Q: An arginine on one of the target's strands lies amid an antibody's binding loops. What are the two molecules?

The target is Immunity protein 74 from Actinoplanes, possibly just one domain: MAVHEIQSQSARTDTGVILRSVDRENMRAEYQGRRILLGVERGVGTDVVYLPKTPAWEDGEPISAEDLAVVKDGVVEILRHWGSATEFYTLSV

The starting antibody Fv is: VH: QVQLLESGGGLVQPGRSLRLSCAASGFTLSDYIMHWVRQPPGKGLEWVSGSYRRSGKTVYADSVKGRFTISRDSAKNSLHLQMNSLRVEDTALYYCAKASDALSGGGRYYYWIDIWGQGTMVTVSS VL: AIRMTQSPSSLSASVGDRVTITCRASQSISSYLNWYQQKPGKAPNLLIYAASSLQSGVPSRFSGSGSGTDFTLTISSLQPEDFATYYCQQAYNYPVTFGGGTKVEIK

In silico complex, binder last:
């Protein structure tokens, strides 16, 4: 999967996932014009990305299992491009 | 004054347990990545364990994995290291260490240890 | 784990000497390399982070360089207070690893 820098702290994949660091604890993923804010905890070369138990776009629409898989793969590849491994942690709520 | 103060070291026999404590003052411990780093007498520095800020995720050097457990007590603003099944080679001065950070490139951060305690000595000897 | 090989293990030098210490990583660590100074009986202190960034309060005679696998700490004119042991440390991935140290002694 190829990753292309957009600007500082922002990149996209060939599959159409965009990831942008918002601040130390937050990233925003975008796919097909819809966005989700993801919590993140930065480690030394491994980041923990938080997922809601029931993921939804910021517009309130549920994220399909297929779209979630694409978004997660894109997050992994973009963070790898920036030099970090990714672990996902599903929140209890 | 920003400070880390370790305690709980001592002389113990192989196979026994010890629990180290590190009291943080002048900052909120849960805001930072924390480490335990040890130094055997007359030898170099060896990283032992690290703790993420809020996920509860912990990481360990292979030499201590399965025997040592790092933990935080947010109410006491303290870091702990439970050391089980101690071995002679665990003999060292144990430092509590606070990491600071800065944004690198992309979405990745640099980390460095900016505050060290003075250490607590653990001696494992029969 | 990323192995950090530091050399020399010790050196003797006089006040005013230029001192160079090297650190080699077993794989590329980009610029995620820190340098610490430790005086006998004391905890380590940070000198340099991110290979070349001087920590606040550290004298300008200290400098760091390198990227990838090969890194150098330089003291341009050694002072009496610089007799210490120096450690490199990679901050690229867990597990965090240190070099073996370089002891700088009075000649």
């Amino acid at each position: 999967m190829a990753v292309h820098e957009i600007q500082s702290q922002s990149a996209r994949t060939d599959t159409g996932v965009i990831l942008r660091s918002v601040d130390r604890e937050n990233m925003r993923a975008e796919y097909q014009g819809r966005r989700i804010l993801l919590g993140v905890e930065r480690g030394v070369g491994t980041d923990v990305v938080y997922l809601p138990k029931t993921p939804a776009w910021e517009d309130g629409e549920p994220i399909s299992a297929e779209d979630l898989a694409v978004v997660k793969d894109g997050v992994v590849e973009i963070l790898r491009h920036w030099g970090s491994a990714t672990e996902f942690y599903t929140l209890s709520v | 004054q920003v400070q880390l103060l370790e305690s709980g070291g001592g002389l113990v026999q192989p196979g026994r347990s010890l629990r180290l404590s590190c009291a943080a003052s002048g900052f909120t411990l849960s805001d930072y990545i924390m480490h335990w780093v040890r130094q055997p007498p007359g030898k170099g520095l060896e990283w032992v364990s690290g703790s993420y800020r809020r996920s509860g995720k912990t990481v360990y050097a292979d030499s201590v994995k399965g025997r040592f457990t790092i933990s935080r007590d947010s109410a006491k603003n303290s870091l702990h290291l439970q050391m089980n099944s101690l071995r002679v080679e665990d003999t060292a001065l144990y430092y509590c260490a606070k990491a600071s950070d800065a944004l690198s490139g992309g979405g990745r951060y640099y980390y460095w240890i900016d505050i060290w305690g003075q250490g607590t000595m653990v001696t494992v000897s029969s | 784990a990323i192995r950090m090989t530091q050399s020399p293990s010790s050196l003797s030098a006089s006040v005013g000497d230029r001192v160079t210490i090297t650190c080699r990583a077993s794989q590329s660590i980009s610029s995620y390399l820190n340098w610490y100074q430790q005086k006998p009986g004391k905890a380590p202190n940070l000198l340099i982070y991110a290979a070349s960034s001087l920590q606040s309060g550290v004298p300008s005679r200290f400098s760091g360089s390198g990227s990838g696998t090969d890194f150098t700490l330089t003291i341009s004119s050694l002072q009496p207070e610089d007799f210490a042991t120096y450690y490199c440390q990679q901050a690229y991935n867990y597990p965090v690893t240190f070099g073996g140290g370089t002891k700088v002694e009075i000649k």

A: HC and LC mark the antibody's heavy and light chains, each numbered sequentially, and unmarked contact partners belong to the target. That arginine is target R42, followed by the G43–V44–G45 loop. All structures and binding changes here are computed, not measured in a lab.

Q: What does HC G to D at position 106 do?

A: This CDR-H3 glycine grazes Q9 and W82. Predicted binding is about the same. The aspartate only brushes W82, apparently finding no partner for its charge.

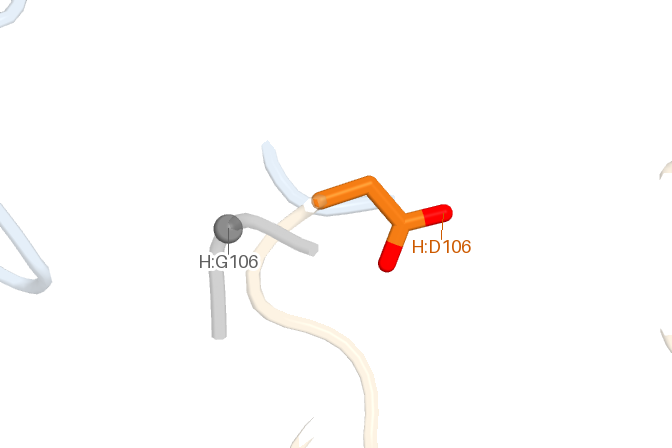
HC G106D with the old binder overlaid on the new pose, old residue gray and new orange; target residues, blue elsewhere, are too distant to draw. Here and below, any dashes link polar atoms that lie close in one sampled model; only those that persist from model to model count as bonds in the text.

Q: And HC S to K at position 55 with HC R to Y at position 108?

A: S55 hydrogen-bonds to E41, while R108 rests against W82 and G83, bonding to the G83 backbone. The mutant comes out behind in the prediction. K55 skims Y50 and L91, and Y108 keeps only W82. Either loss of hydrogen bonding could be responsible.

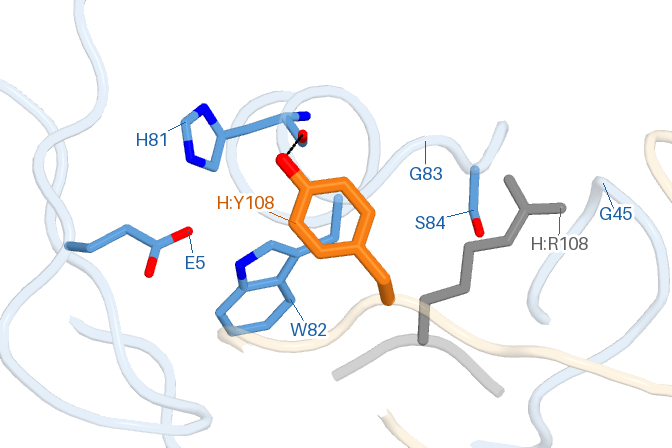
HC R108Y with target E5, G45, H81, W82, G83 and S84.

Q: How about HC L to E at position 103?

A: The leucine leans on Q9. Computed binding hardly moves. Glutamate hydrogen-bonds to Q9 instead, seemingly an even trade.

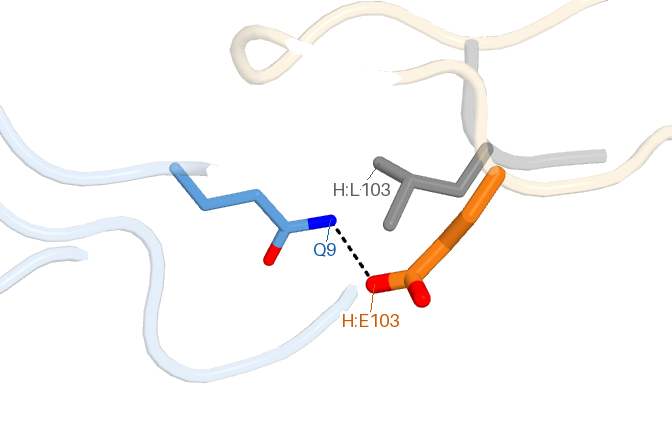
HC L103E with target Q9.

Q: What about HC R to K at position 54 and HC R to K at position 108?

A: R54 makes a backbone hydrogen bond with E41, and R108 contacts W82 and G83. Predicted affinity increases, so this becomes the best design so far. Both lysines preserve those contacts, K54 adds a salt bridge to E25, and HC G105 and G106 gain bonds to S8, Q9 and W82. Slimmer cations may let the loops settle, though neither substitution can be credited alone.

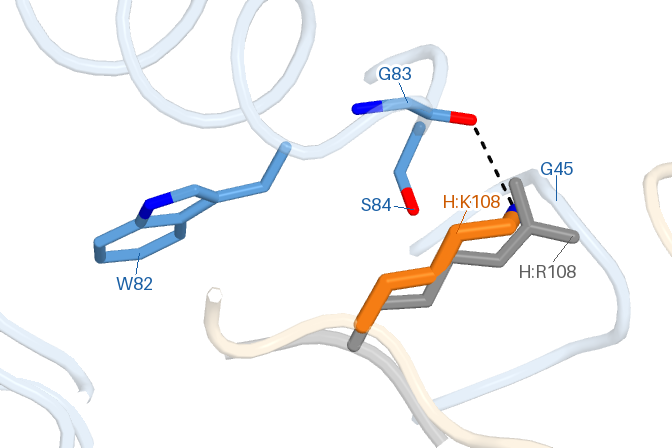
HC R108K with target G45, W82, G83 and S84.

Q: With both lysines carried forward, what does HC Y to F at position 111 do?

A: The tyrosine covers G43 and V44 and hydrogen-bonds to the R42 backbone. Predicted binding is weaker. Phenylalanine retains only V44, and CDR-H2 shifts from R24 and R42 toward V48 and Y50. The hydroxyl probably helps hold the pose.

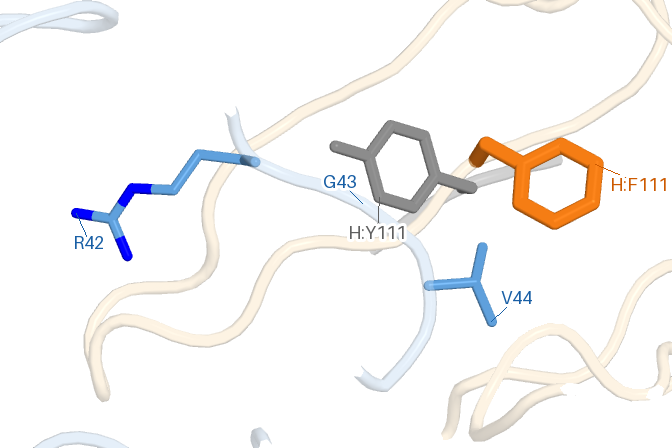
HC Y111F with target R42, G43 and V44.

Q: And LC N to K at position 93?

A: This CDR-L3 asparagine sits against G45. Computed binding goes down. Lysine merely grazes V44 and G45, suggesting that a compact side chain fits this uncharged loop better.

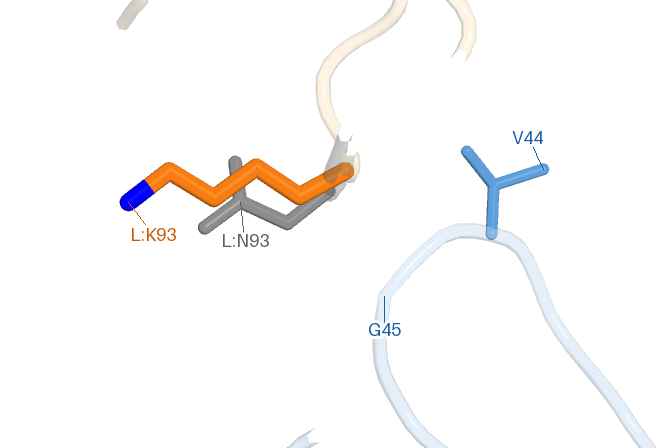
LC N93K with target V44 and G45.

Q: What follows from LC A to S at position 91?

A: The alanine lightly touches V44. The substitution is predicted to destabilize the complex. Serine touches V44 just as lightly, and CDR-H2 again shifts toward V48 and Y50. The local contacts don't explain why.

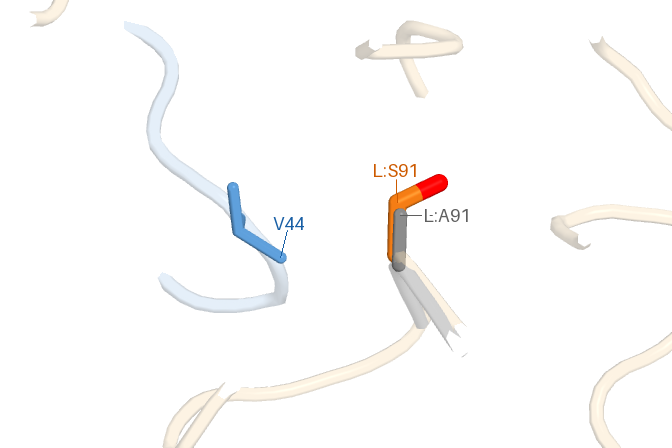
LC A91S with target V44.

Q: How does LC Y to W at position 94 fare?

A: Y94 lies against G43 and V44, with a backbone-to-backbone hydrogen bond to V44. Predicted affinity is essentially unchanged. Tryptophan keeps all of this, so either ring seems to serve.

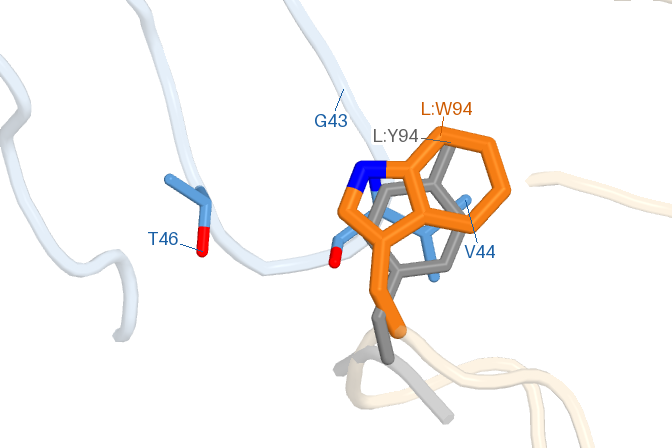
LC Y94W with target G43, V44 and T46.

Q: What about HC K to R at position 108 together with HC Y to F at position 111?

A: K108 contacts W82 and G83, and Y111 holds the R42–V44 stretch. This mutant comes out far behind in the prediction. R108 keeps G83 but loses W82, while F111 again keeps only V44. The drop exceeds that for F111 alone, suggesting that lysine suits position 108 better, at least in this setting.

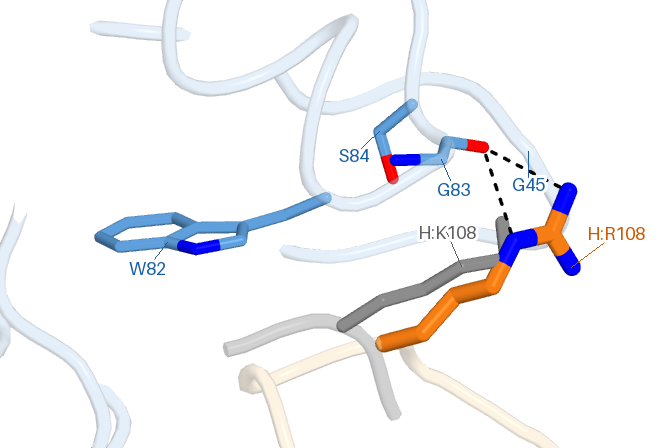
HC K108R with target G45, W82, G83 and S84.

Q: And LC Y to R at position 92?

A: The tyrosine meets G83, and its backbone bonds to that of G45. Predicted affinity decreases. Arginine contacts G83 and bonds to its backbone, but the G45 link disappears, which may loosen the hold on the loop.

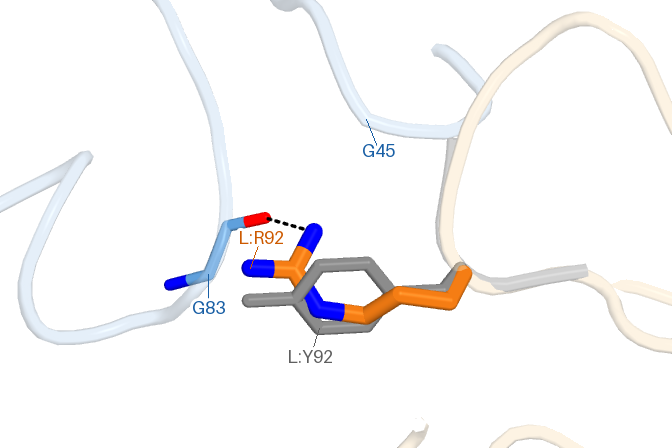
LC Y92R with target G45 and G83.

Q: What happens with HC L to Y at position 103 plus LC Y to G at position 92?

A: L103 touches Q9, and Y92 spans G45 and G83. Computed binding goes down sharply. Y103 reaches Q9 and S21, but G92 only skims V44 and G45. Losing the G45 bond again is a plausible cause, though Y103 may contribute.

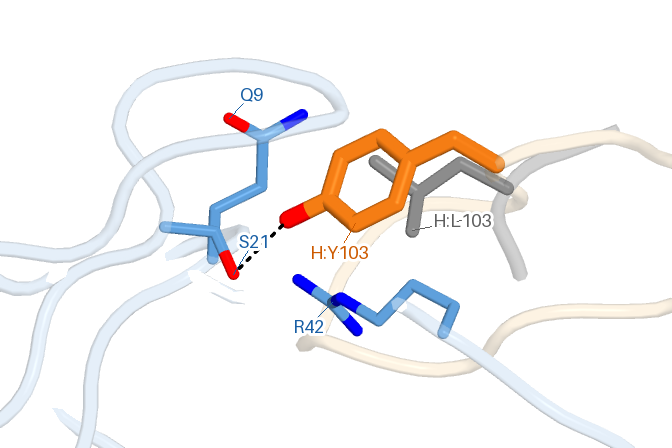
HC L103Y with target Q9, S21 and R42.

Q: How about HC Y to N at position 111?

A: Y111 bonds to the R42 backbone and covers G43 and V44. The mutant has weaker predicted binding. Asparagine scarcely reaches V44 and is probably too short to supply that bond.

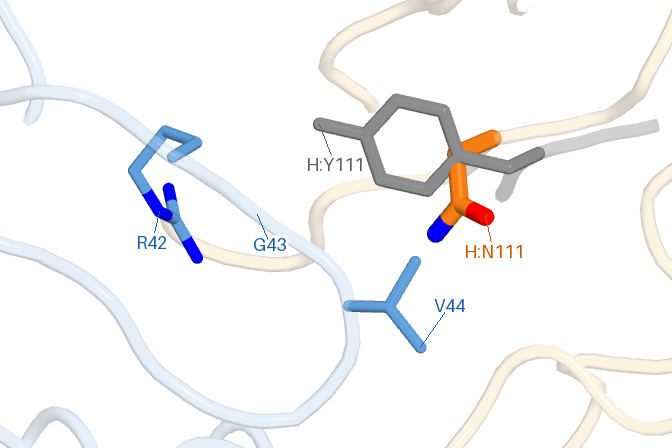
HC Y111N with target R42, G43 and V44.

Q: And HC S to Q at position 55 with HC Y to L at position 109?

A: In the best design so far, S55 only brushes E41 and Y50, while Y109 lies against R24 and R42. The pair is predicted to destabilize the complex. Q55 settles against Y50, and L109 contacts R42 and G43 but leaves R24. An aromatic ring may suit the arginines better, but the two effects can't be separated.

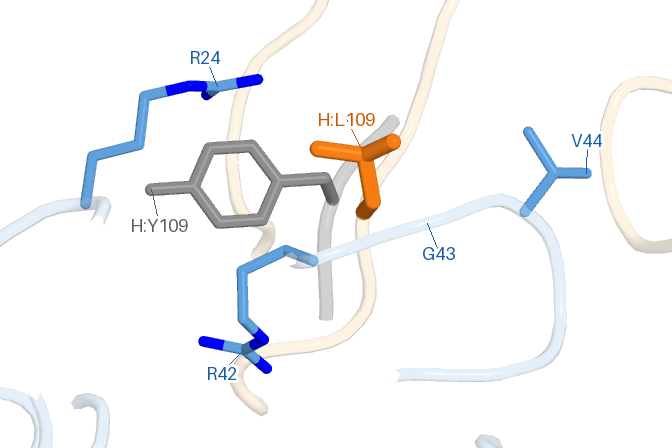
HC Y109L with target R24, R42, G43 and V44.

Q: What does HC L to A at position 103 do?

A: It trims the side chain resting on Q9. Predicted binding stays about level. Alanine hardly reaches Q9, while HC S104 gains a backbone bond to it. The leucine appears dispensable.

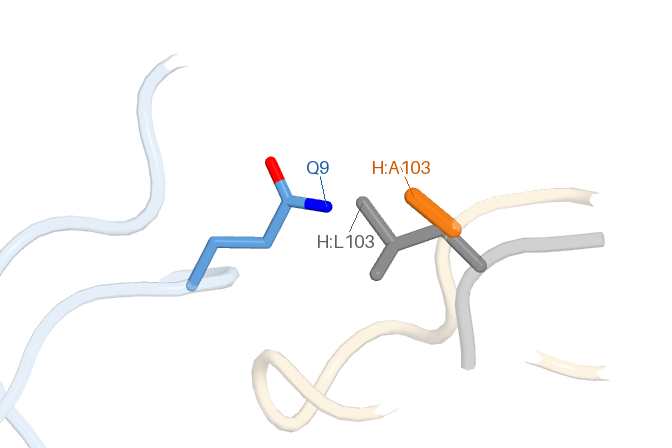
HC L103A with target Q9.

Q: What about HC G to Y at position 107?

A: The glycine offers only a backbone hydrogen bond with R42. Computed binding goes up, making this the best design so far. Tyrosine keeps that bond, nestles among S21, M27, R42, D47, L79 and W82, and hydrogen-bonds to D47. Filling this partly hydrophobic pocket likely outweighs the CDR-H3 contacts lost at S8 and Q9. HC Y111 now bonds to R24, and LC N93 to T46.

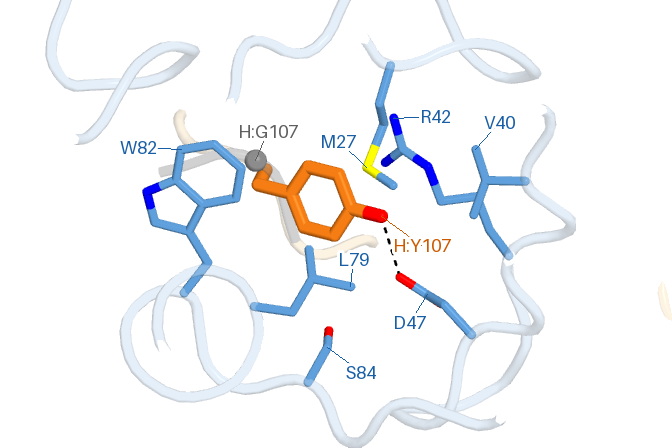
HC G107Y with target M27, V40, R42, D47, L79, W82 and S84.

Q: Keeping that tyrosine, what about HC D to T at position 101 and HC Y to A at position 111?

A: D101 forms a salt bridge with R24, and Y111 bonds to R24 while covering G43 and V44. Predicted binding is far weaker. The modelled pose is too uncertain to read contacts from. Removing both polar partners of R24 may be the cause.

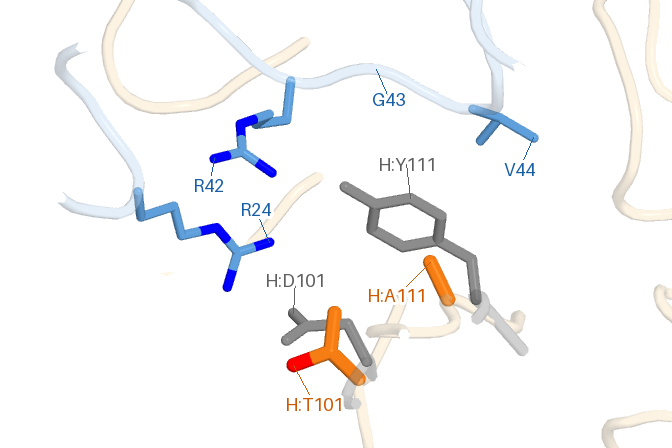
HC Y111A and D101T overlaid on the earlier design's pose, with target R24, R42, G43 and V44.

Q: And HC Y to Q at position 111 with LC Y to M at position 94?

A: Both tyrosines contact G43 and V44, with Y111 bonding to R24 and Y94 to the V44 backbone. The prediction shows little change. Both replacements still touch V44, M94 keeps the backbone-to-backbone bond, and HC Y52 gains a bond to V44. That, or anchoring by HC Y107, may offset the lost contacts.

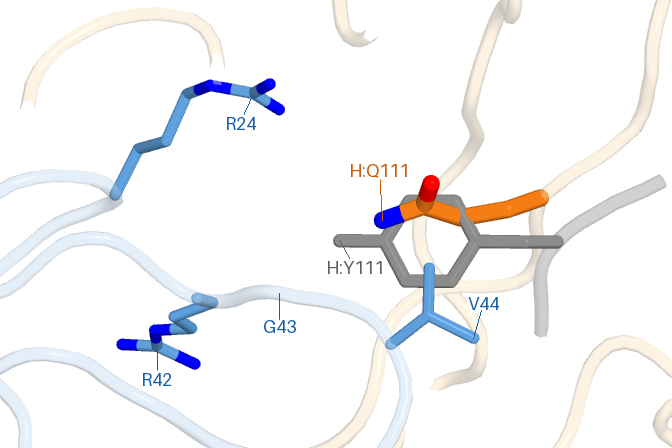
HC Y111Q with target R24, R42, G43 and V44.

Q: Which design is best overall?

A: The one with HC R to K at position 54, G to Y at position 107 and R to K at position 108. It comes out far ahead of the start in the prediction, with a confidently modelled interface.

Its sequence is: VH: QVQLLESGGGLVQPGRSLRLSCAASGFTLSDYIMHWVRQPPGKGLEWVSGSYRKSGKTVYADSVKGRFTISRDSAKNSLHLQMNSLRVEDTALYYCAKASDALSGGYKYYYWIDIWGQGTMVTVSS VL: AIRMTQSPSSLSASVGDRVTITCRASQSISSYLNWYQQKPGKAPNLLIYAASSLQSGVPSRFSGSGSGTDFTLTISSLQPEDFATYYCQQAYNYPVTFGGGTKVEIK

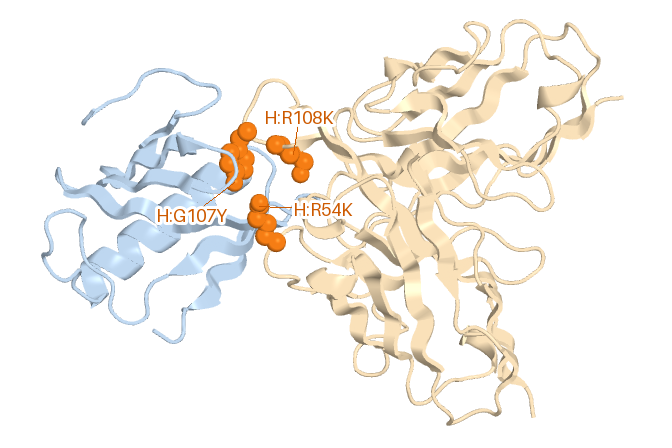
The final complex, target pale blue and binder pale orange, with side chains that differ from the start as orange spheres.

Q: What does this target want from a binder?

A: The predictions favor tyrosine at HC 107, filling the pocket beside M27, L79 and W82 and bonding to D47. They favor lysines at HC 54 and 108 as a pair. Around the R42–G45 stretch, they favor aromatics at HC 109 and 111 and LC 92 and 94, with compact residues at LC 91 and 93. HC Y52 and S55 hold E41, R53 pairs with E25, and D101 with R24, although none is varied alone.

HC 103 accepts glutamate or alanine, and HC 106 accepts aspartate, without predicted gain. The predictions argue against phenylalanine or asparagine at HC 111, serine at LC 91, arginine at LC 92, lysine at LC 93, and stripping R24 of its polar partners.